How does a binder hold on to a hydrophobic patch that is bordered by charges? It has to cover the nonpolar atoms while giving nearby polar groups partners to replace the water they lose. That is the problem at this site on a pyridoxamine 5'-phosphate oxidase family protein from Pseudomonas. Every structure and outcome here is a computed prediction, with no affinity measurement behind it.

The target is: MIEITADMEVIIKQAILSSVVTFNENGTPNVSLKASLTVVSGGLYFIDIASPQTILNLRLNPAVEINVIDITQRRGYRFKGRALILLSNEDEFLVIANWVRAANGPEHPVHHVIKIEATSITPLLSPARVYGQSSSKSK

The starting nanobody is: QVQLVESGGGLVQAGGSLRLSCAASGFTSSRKYMAWYRQAPGKEREWVAAIQWSSGDTKYADSVKGRFTISRDNAKNTVYLQMNSLKPEDTAVYYCYVFDRKGYWGQGTQVTVSA

Predicted structure:
Amino acid sequence: MIEITADMEVIIKQAILSSVVTFNENGTPNVSLKASLTVVSGGLYFIDIASPQTILNLRLNPAVEINVIDITQRRGYRFKGRALILLSNEDEFLVIANWVRAANGPEHPVHHVIKIEATSITPLLSPARVYGQSSSKSK
Amino acid sequence: QVQLVESGGGLVQAGGSLRLSCAASGFTSSRKYMAWYRQAPGKEREWVAAIQWSSGDTKYADSVKGRFTISRDNAKNTVYLQMNSLKPEDTAVYYCYVFDRKGYWGQGTQVTVSA
Repeated sequence: MIEITADMEVIIKQAILSSVVTFNENGTPNVSLKASLTVVSGGLYFIDIASPQTILNLRLNPAVEINVIDITQRRGYRFKGRALILLSNEDEFLVIANWVRAANGPEHPVHHVIKIEATSITPLLSPARVYGQSSSKSK
Repeated sequence: QVQLVESGGGLVQAGGSLRLSCAASGFTSSRKYMAWYRQAPGKEREWVAAIQWSSGDTKYADSVKGRFTISRDNAKNTVYLQMNSLKPEDTAVYYCYVFDRKGYWGQGTQVTVSA
């Protein structure tokens, strides 16, 4: 089991948006942006409001990639793994829904809660960050 | 052998304060999510506040923001709910909830706020 680290939680919180990549039935990529990627109790989740293609894709093929980038720090993480669409009567669903609604308002729709079982997590570093960081931070 | 023991409920006048405690035992993970819910007579149980044990991150229902504070004591494996500026509308049975792979409920403690 791959551990979600404290740095990953910070980056997810700071990034605001994540890119969620799924496979269409014809093998082409589908990308949707999610503001709801969150870590709760060591688990990685996002919610779906109105991304029917993402949900359809995950039901046929649970393979998923999620990229999250903190633009200010020019770094982030790539999460690869499998998605699990939680049932609305599960404790996990209710925990995540309440956590997300507290941040976004009680009226925020939560149609699906998706848990990510990561199989690979790799850091993402901008080449410009690497080159520029030594000159800007040395001041 | 999970146990949740709430305490600190009681009767208080409007504008007053109470501090609820929930001692959690039988949990082996530092990753637990802990929350307070409440249920007024004839109403559905509602989520009030939550804390993630590892990060210390907290969230609140809109109805209690600015008045209630959730906190934790790692050494005692205990979560607290400090309730200030209490209103008659806060009258309810308050339940401790812990999520650690599955959910666990306490027995509840009564809070009554009189006018």

Numbering is sequential along each chain, with no antibody scheme. The target's Val40, Val95 and Trp99 form the patch, with Glu3, Lys13, Asp91 and Glu92 around it. Each step is compared with the baseline, the best design so far.

What happens with R31F+Y33D, both in CDR1? The pair is predicted to be strongly deleterious. In the baseline, Arg31 forms a salt bridge with the target's Glu3, and Tyr33 lies against the patch. The variant has no reliable modelled pose, so we can only infer a cause: it removes a charge partner and brings a carboxylate to a nonpolar surface.

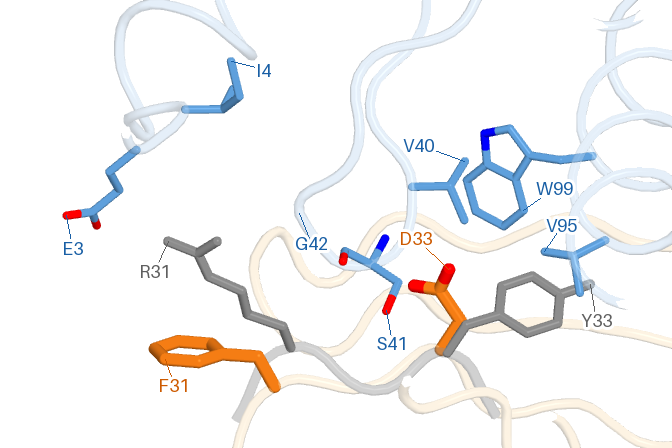
R31F+Y33D laid onto the baseline pose, with old side chains gray, new ones orange, and target residues including Glu3, Val40, Val95 and Trp99 blue. The close-ups each come from a single predicted structure, whose polar contacts are dashed; the text follows the consensus of the predictions, so the two can differ.

How about F99W, in CDR3? This is expected to help, and it joins the baseline. The binder's Phe99 rests against the target's Ser41, Asp91, Glu92 and Val95, and tryptophan keeps that packing except at Ser41. The larger ring may cover the helix better, though the contacts alone do not explain the gain.

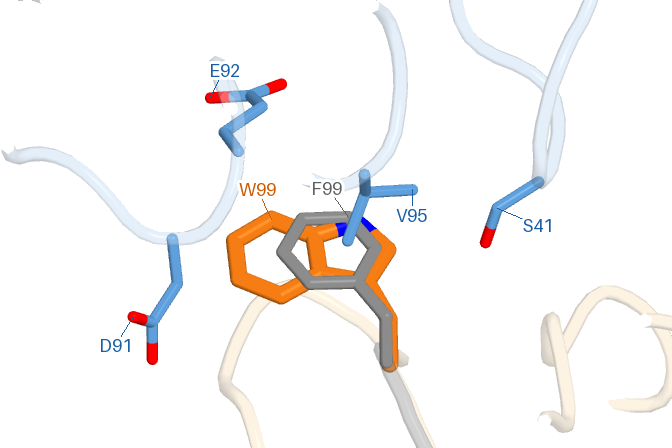
F99W beside the target's Ser41, Asp91, Glu92 and Val95.

What would you expect of R31S+Y33F? Together they are expected to hurt badly, leaving the nanobody without a dependable placement. Serine cannot replace the salt bridge to the target's Glu3, while phenylalanine keeps the ring at 33 but drops its hydroxyl. Either loss could matter, and this step cannot separate them.

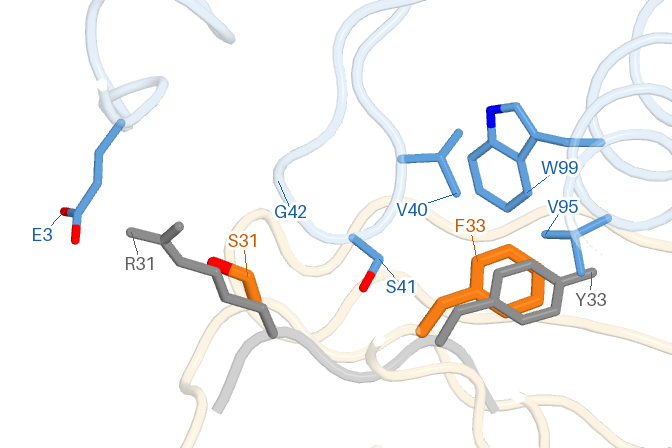
R31S+Y33F near the target's Glu3, Val40, Val95 and Trp99.

Suppose we combine changes in CDR1 and CDR2, as R31F+D57G? The predicted effect is severely deleterious, and the binding mode becomes uncertain. The binder's Asp57 ordinarily pairs with the target's Lys13 and touches its Trp99. With Arg31 also gone, the design probably loses charge complementarity around the patch.

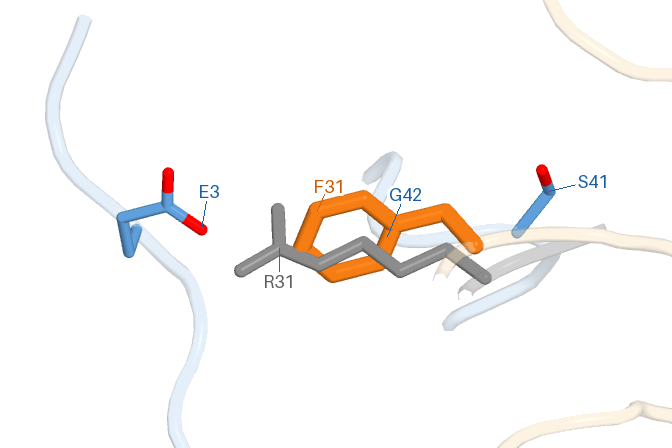
R31F laid onto the baseline pose by the target's Glu3, Ser41 and Gly42.

What do the arginines of Y33R+K59R bring? They are predicted to be highly deleterious, with no trustworthy complex to inspect. Lys59, in CDR2, leans on the target's Trp99 and Ala102, and arginine preserves its charge. Putting a charge in place of Tyr33 on the patch is the greater chemical departure, which makes it the likelier cause.

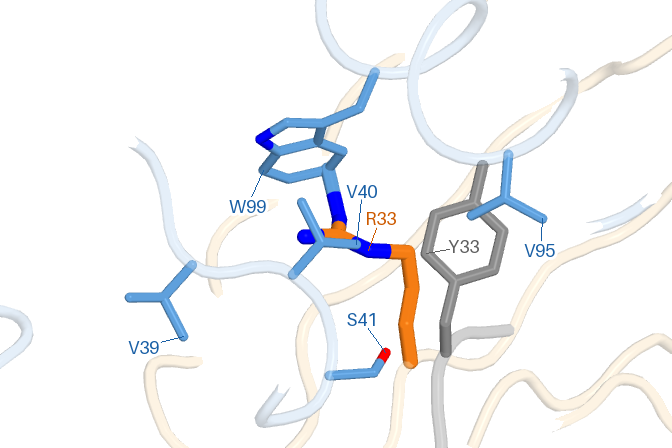
Y33R among the target's Val39, Val40, Ser41, Val95 and Trp99.

How does Y97G fare in CDR3? This single change is expected to hurt greatly. Tyr97 covers the target's Val95, and with glycine the model finds no convincing arrangement. Removing the ring plausibly leaves a gap, and glycine's flexibility may also loosen the base of the loop.

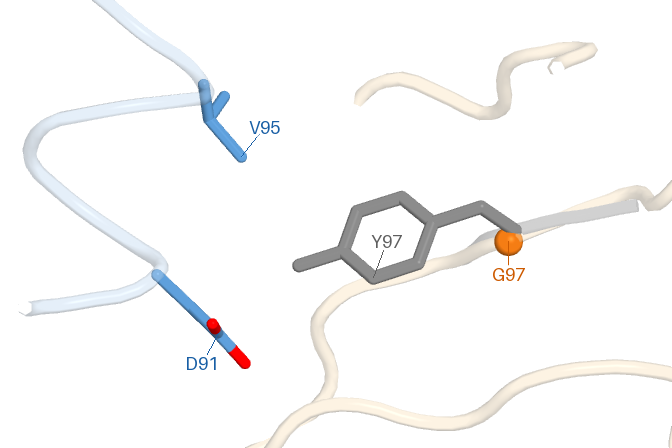
Y97G superimposed on the baseline pose near the target's Asp91 and Val95.

And Y33A by itself? It is predicted to be strongly deleterious, and the nanobody's position is no longer clear. A methyl group presumably cannot span the target's Val40, Val95 and Trp99 as tyrosine does. This isolates position 33: trimming its side chain is costly even when no charge is introduced.

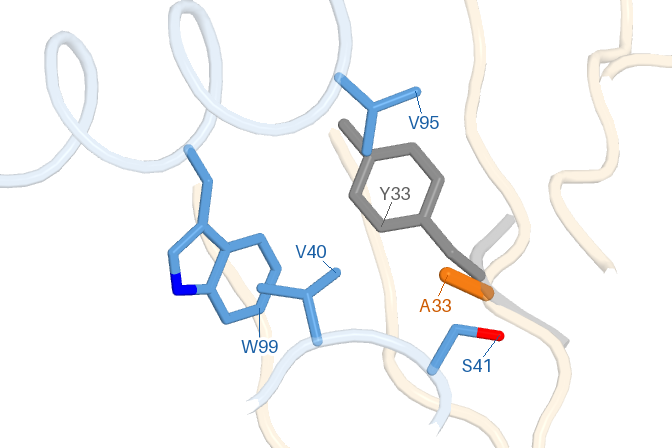
Y33A facing the target's Val40, Ser41, Val95 and Trp99.

Where does Q52D+S55K, in CDR2, take us? It is expected to hurt, though less drastically. Gln52 hydrogen-bonds to the backbone of the target's Val39 and Ser41 and touches its Val40 and Trp99; the shorter aspartate retains only Ser41 and Trp99. Where Ser55 just grazes the target's Glu9, lysine forms a salt bridge with it and bonds to the Val39 backbone, but also approaches the target's positive Lys13.

Elsewhere, the backbones of the binder's Lys32 and Tyr33 gain hydrogen bonds to Ser41, while Tyr33 loses contact with Val40. Poorer packing and charge repulsion may outweigh the new polar bonds.

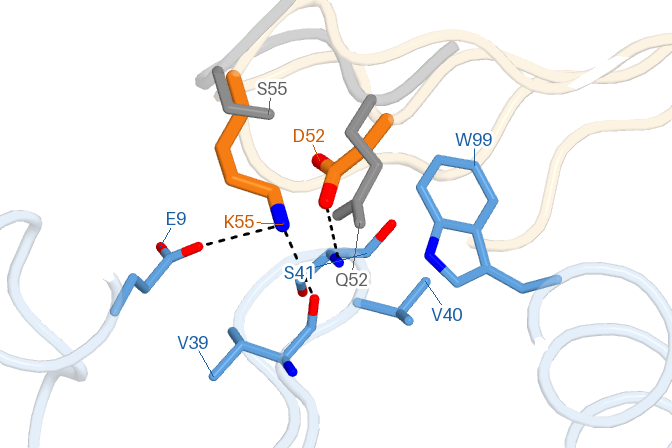
Q52D+S55K with the target's Glu9, Val39, Val40, Ser41 and Trp99.

What about K59R+G103P? This pair is predicted to be beneficial, and both changes join F99W in the baseline. Arg59 keeps lysine's contacts with the target's Trp99 and Ala102, reaches Ala103, and hydrogen-bonds to that Trp99's backbone. In CDR3, Gly103 by now only brushes the target's Asp91, whereas proline sits against it and may stiffen the loop. Either change could supply the gain. Seeing K59R tolerated here also strengthens our suspicion of Y33R.

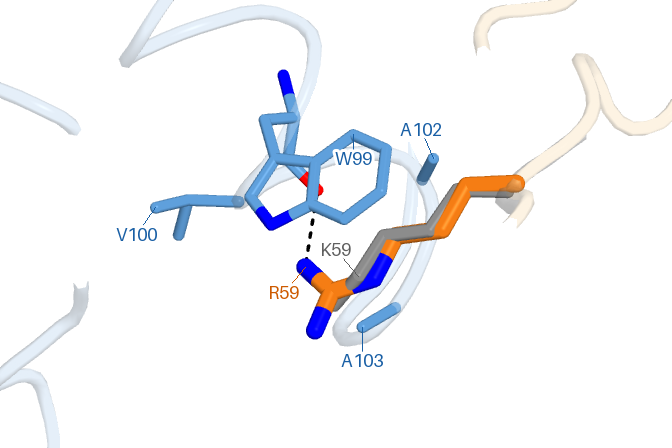
K59R alongside the target's Trp99, Val100, Ala102 and Ala103.

How does this baseline respond to Y33T? The change is expected to hurt severely, and no credible pose emerges. Threonine offers a hydroxyl, as tyrosine does, but is probably too short to cover the patch. Like alanine, it suggests that this position needs the ring's reach and breadth.

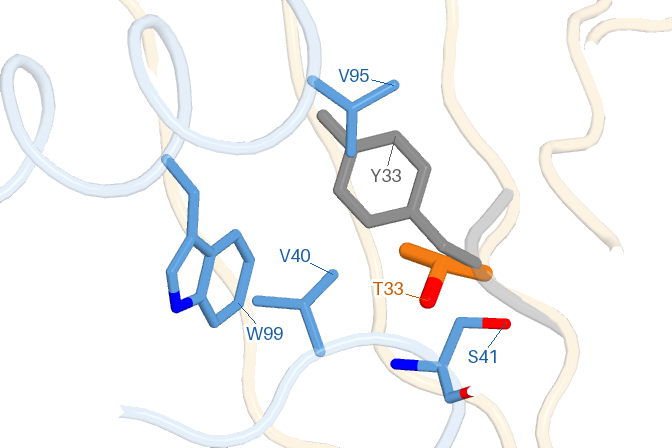
Y33T placed on the baseline pose by the target's Val40, Val95 and Trp99.

What if we introduce opposite charges with Y33D+Q52K? The prediction is strongly deleterious, with the docking left unresolved. Tyr33 and Gln52 both contact the target's Val40 and Trp99. Burying charged groups there would likely cost too much hydration, and lysine lacks the amide with which glutamine engages the target's backbone.

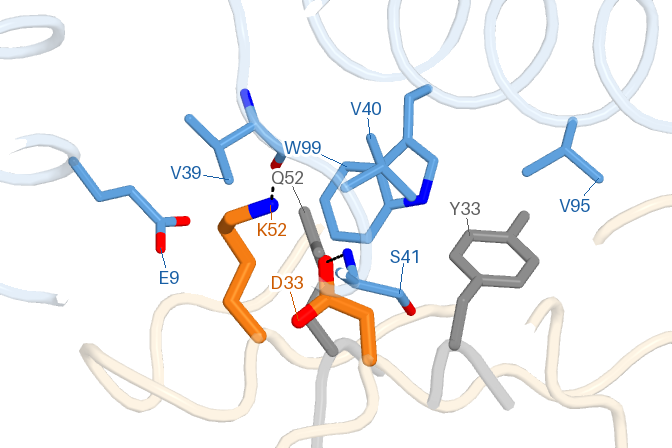
Y33D+Q52K near the target's Glu9, Val39, Val40, Ser41 and Trp99.

Which way does R59M+P103R go? It is expected to hurt a great deal, and yields no reliable interface. Methionine is long but cannot donate Arg59's hydrogen bond to the target's backbone. Arginine at 103 might seem a natural partner for the target's Asp91, yet it gives up proline's compact ring, and any attraction fails to rescue the pair.

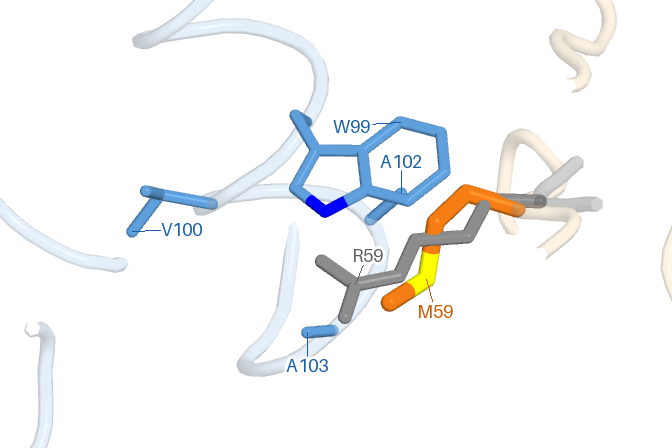
R59M beside the target's Trp99, Val100, Ala102 and Ala103.

What follows from R59L+D100R? These changes are predicted to be highly deleterious, leaving the pose in doubt. Leucine removes the guanidinium that bonds to the target's helix. The binder's Asp100, in CDR3, scarcely meets the target's Ser41, so its contacts explain little, although reversing its charge could disturb the loop.

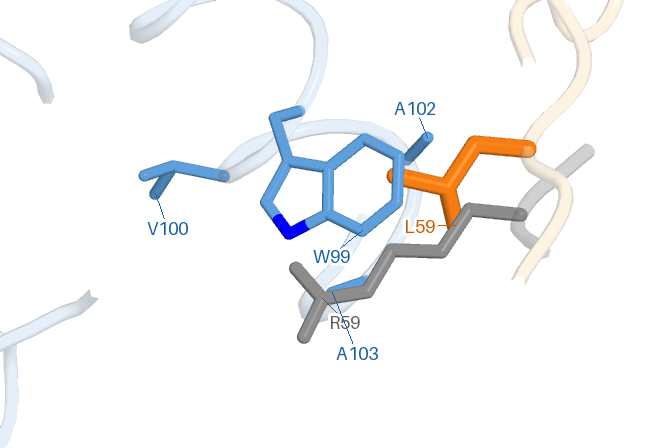
R59L facing the target's Trp99, Val100, Ala102 and Ala103.

Suppose one position gains a ring and another loses one, in R59F+Y97I? The exchange is expected to hurt heavily, and the model cannot place it with confidence. Phenylalanine has no side-chain donor to replace arginine's, and isoleucine, though hydrophobic, may cover the target's Val95 less well than tyrosine. We cannot apportion the loss.

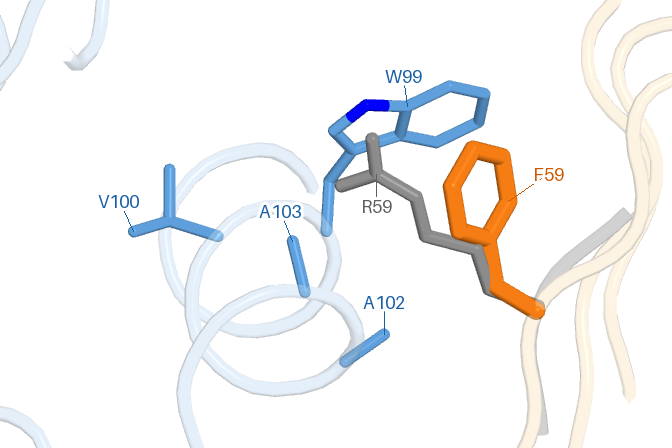
R59F with the target's Trp99, Val100, Ala102 and Ala103.

What do you make of R31E+R59Y? The combination is predicted to be severely deleterious, with no well-defined complex. In this baseline, Arg31 pairs with the target's Glu3 and also hydrogen-bonds to its Ile4 backbone; glutamate would likely repel Glu3 instead. Tyrosine at 59 can donate a hydrogen bond, but its rigid ring may not follow arginine's path along the helix.

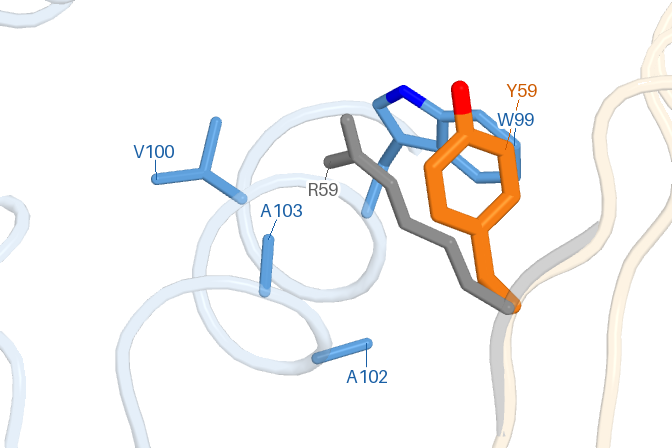
R59Y overlaid on the baseline pose near the target's Trp99, Ala102 and Ala103.

The best design overall carries K59R+F99W+G103P. It is predicted to improve on the starting nanobody, and its interface is modelled with confidence.

Its sequence is: QVQLVESGGGLVQAGGSLRLSCAASGFTSSRKYMAWYRQAPGKEREWVAAIQWSSGDTRYADSVKGRFTISRDNAKNTVYLQMNSLKPEDTAVYYCYVWDRKPYWGQGTQVTVSA

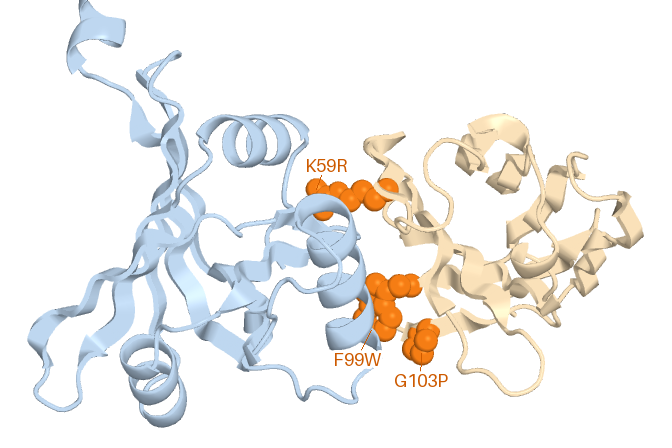
The whole final complex, with the target pale blue, the binder pale orange and the side chains of K59R+F99W+G103P as orange spheres.

So what does this target want? The predictions favor aromatic cover from the binder: Tyr33 across the patch, Tyr97 on the target's Val95, and tryptophan at 99 against its Asp91, Glu92 and Val95. These preferences are the best supported, because single changes test them. The framework adds Tyr37 and Trp47 around the target's Asn98.

At the border, where the evidence comes from paired changes, the predictions favor positive Arg31 opposite the target's Glu3, negative Asp57 opposite its Lys13, and compact Pro103 against its Asp91. They also favor side chains that bond to the target's backbone while packing beside it, namely neutral Gln52 and long Arg59. They argue against shrinking the central tyrosines, placing charge on the patch, or trading the border arginines for residues unable to make their polar contacts.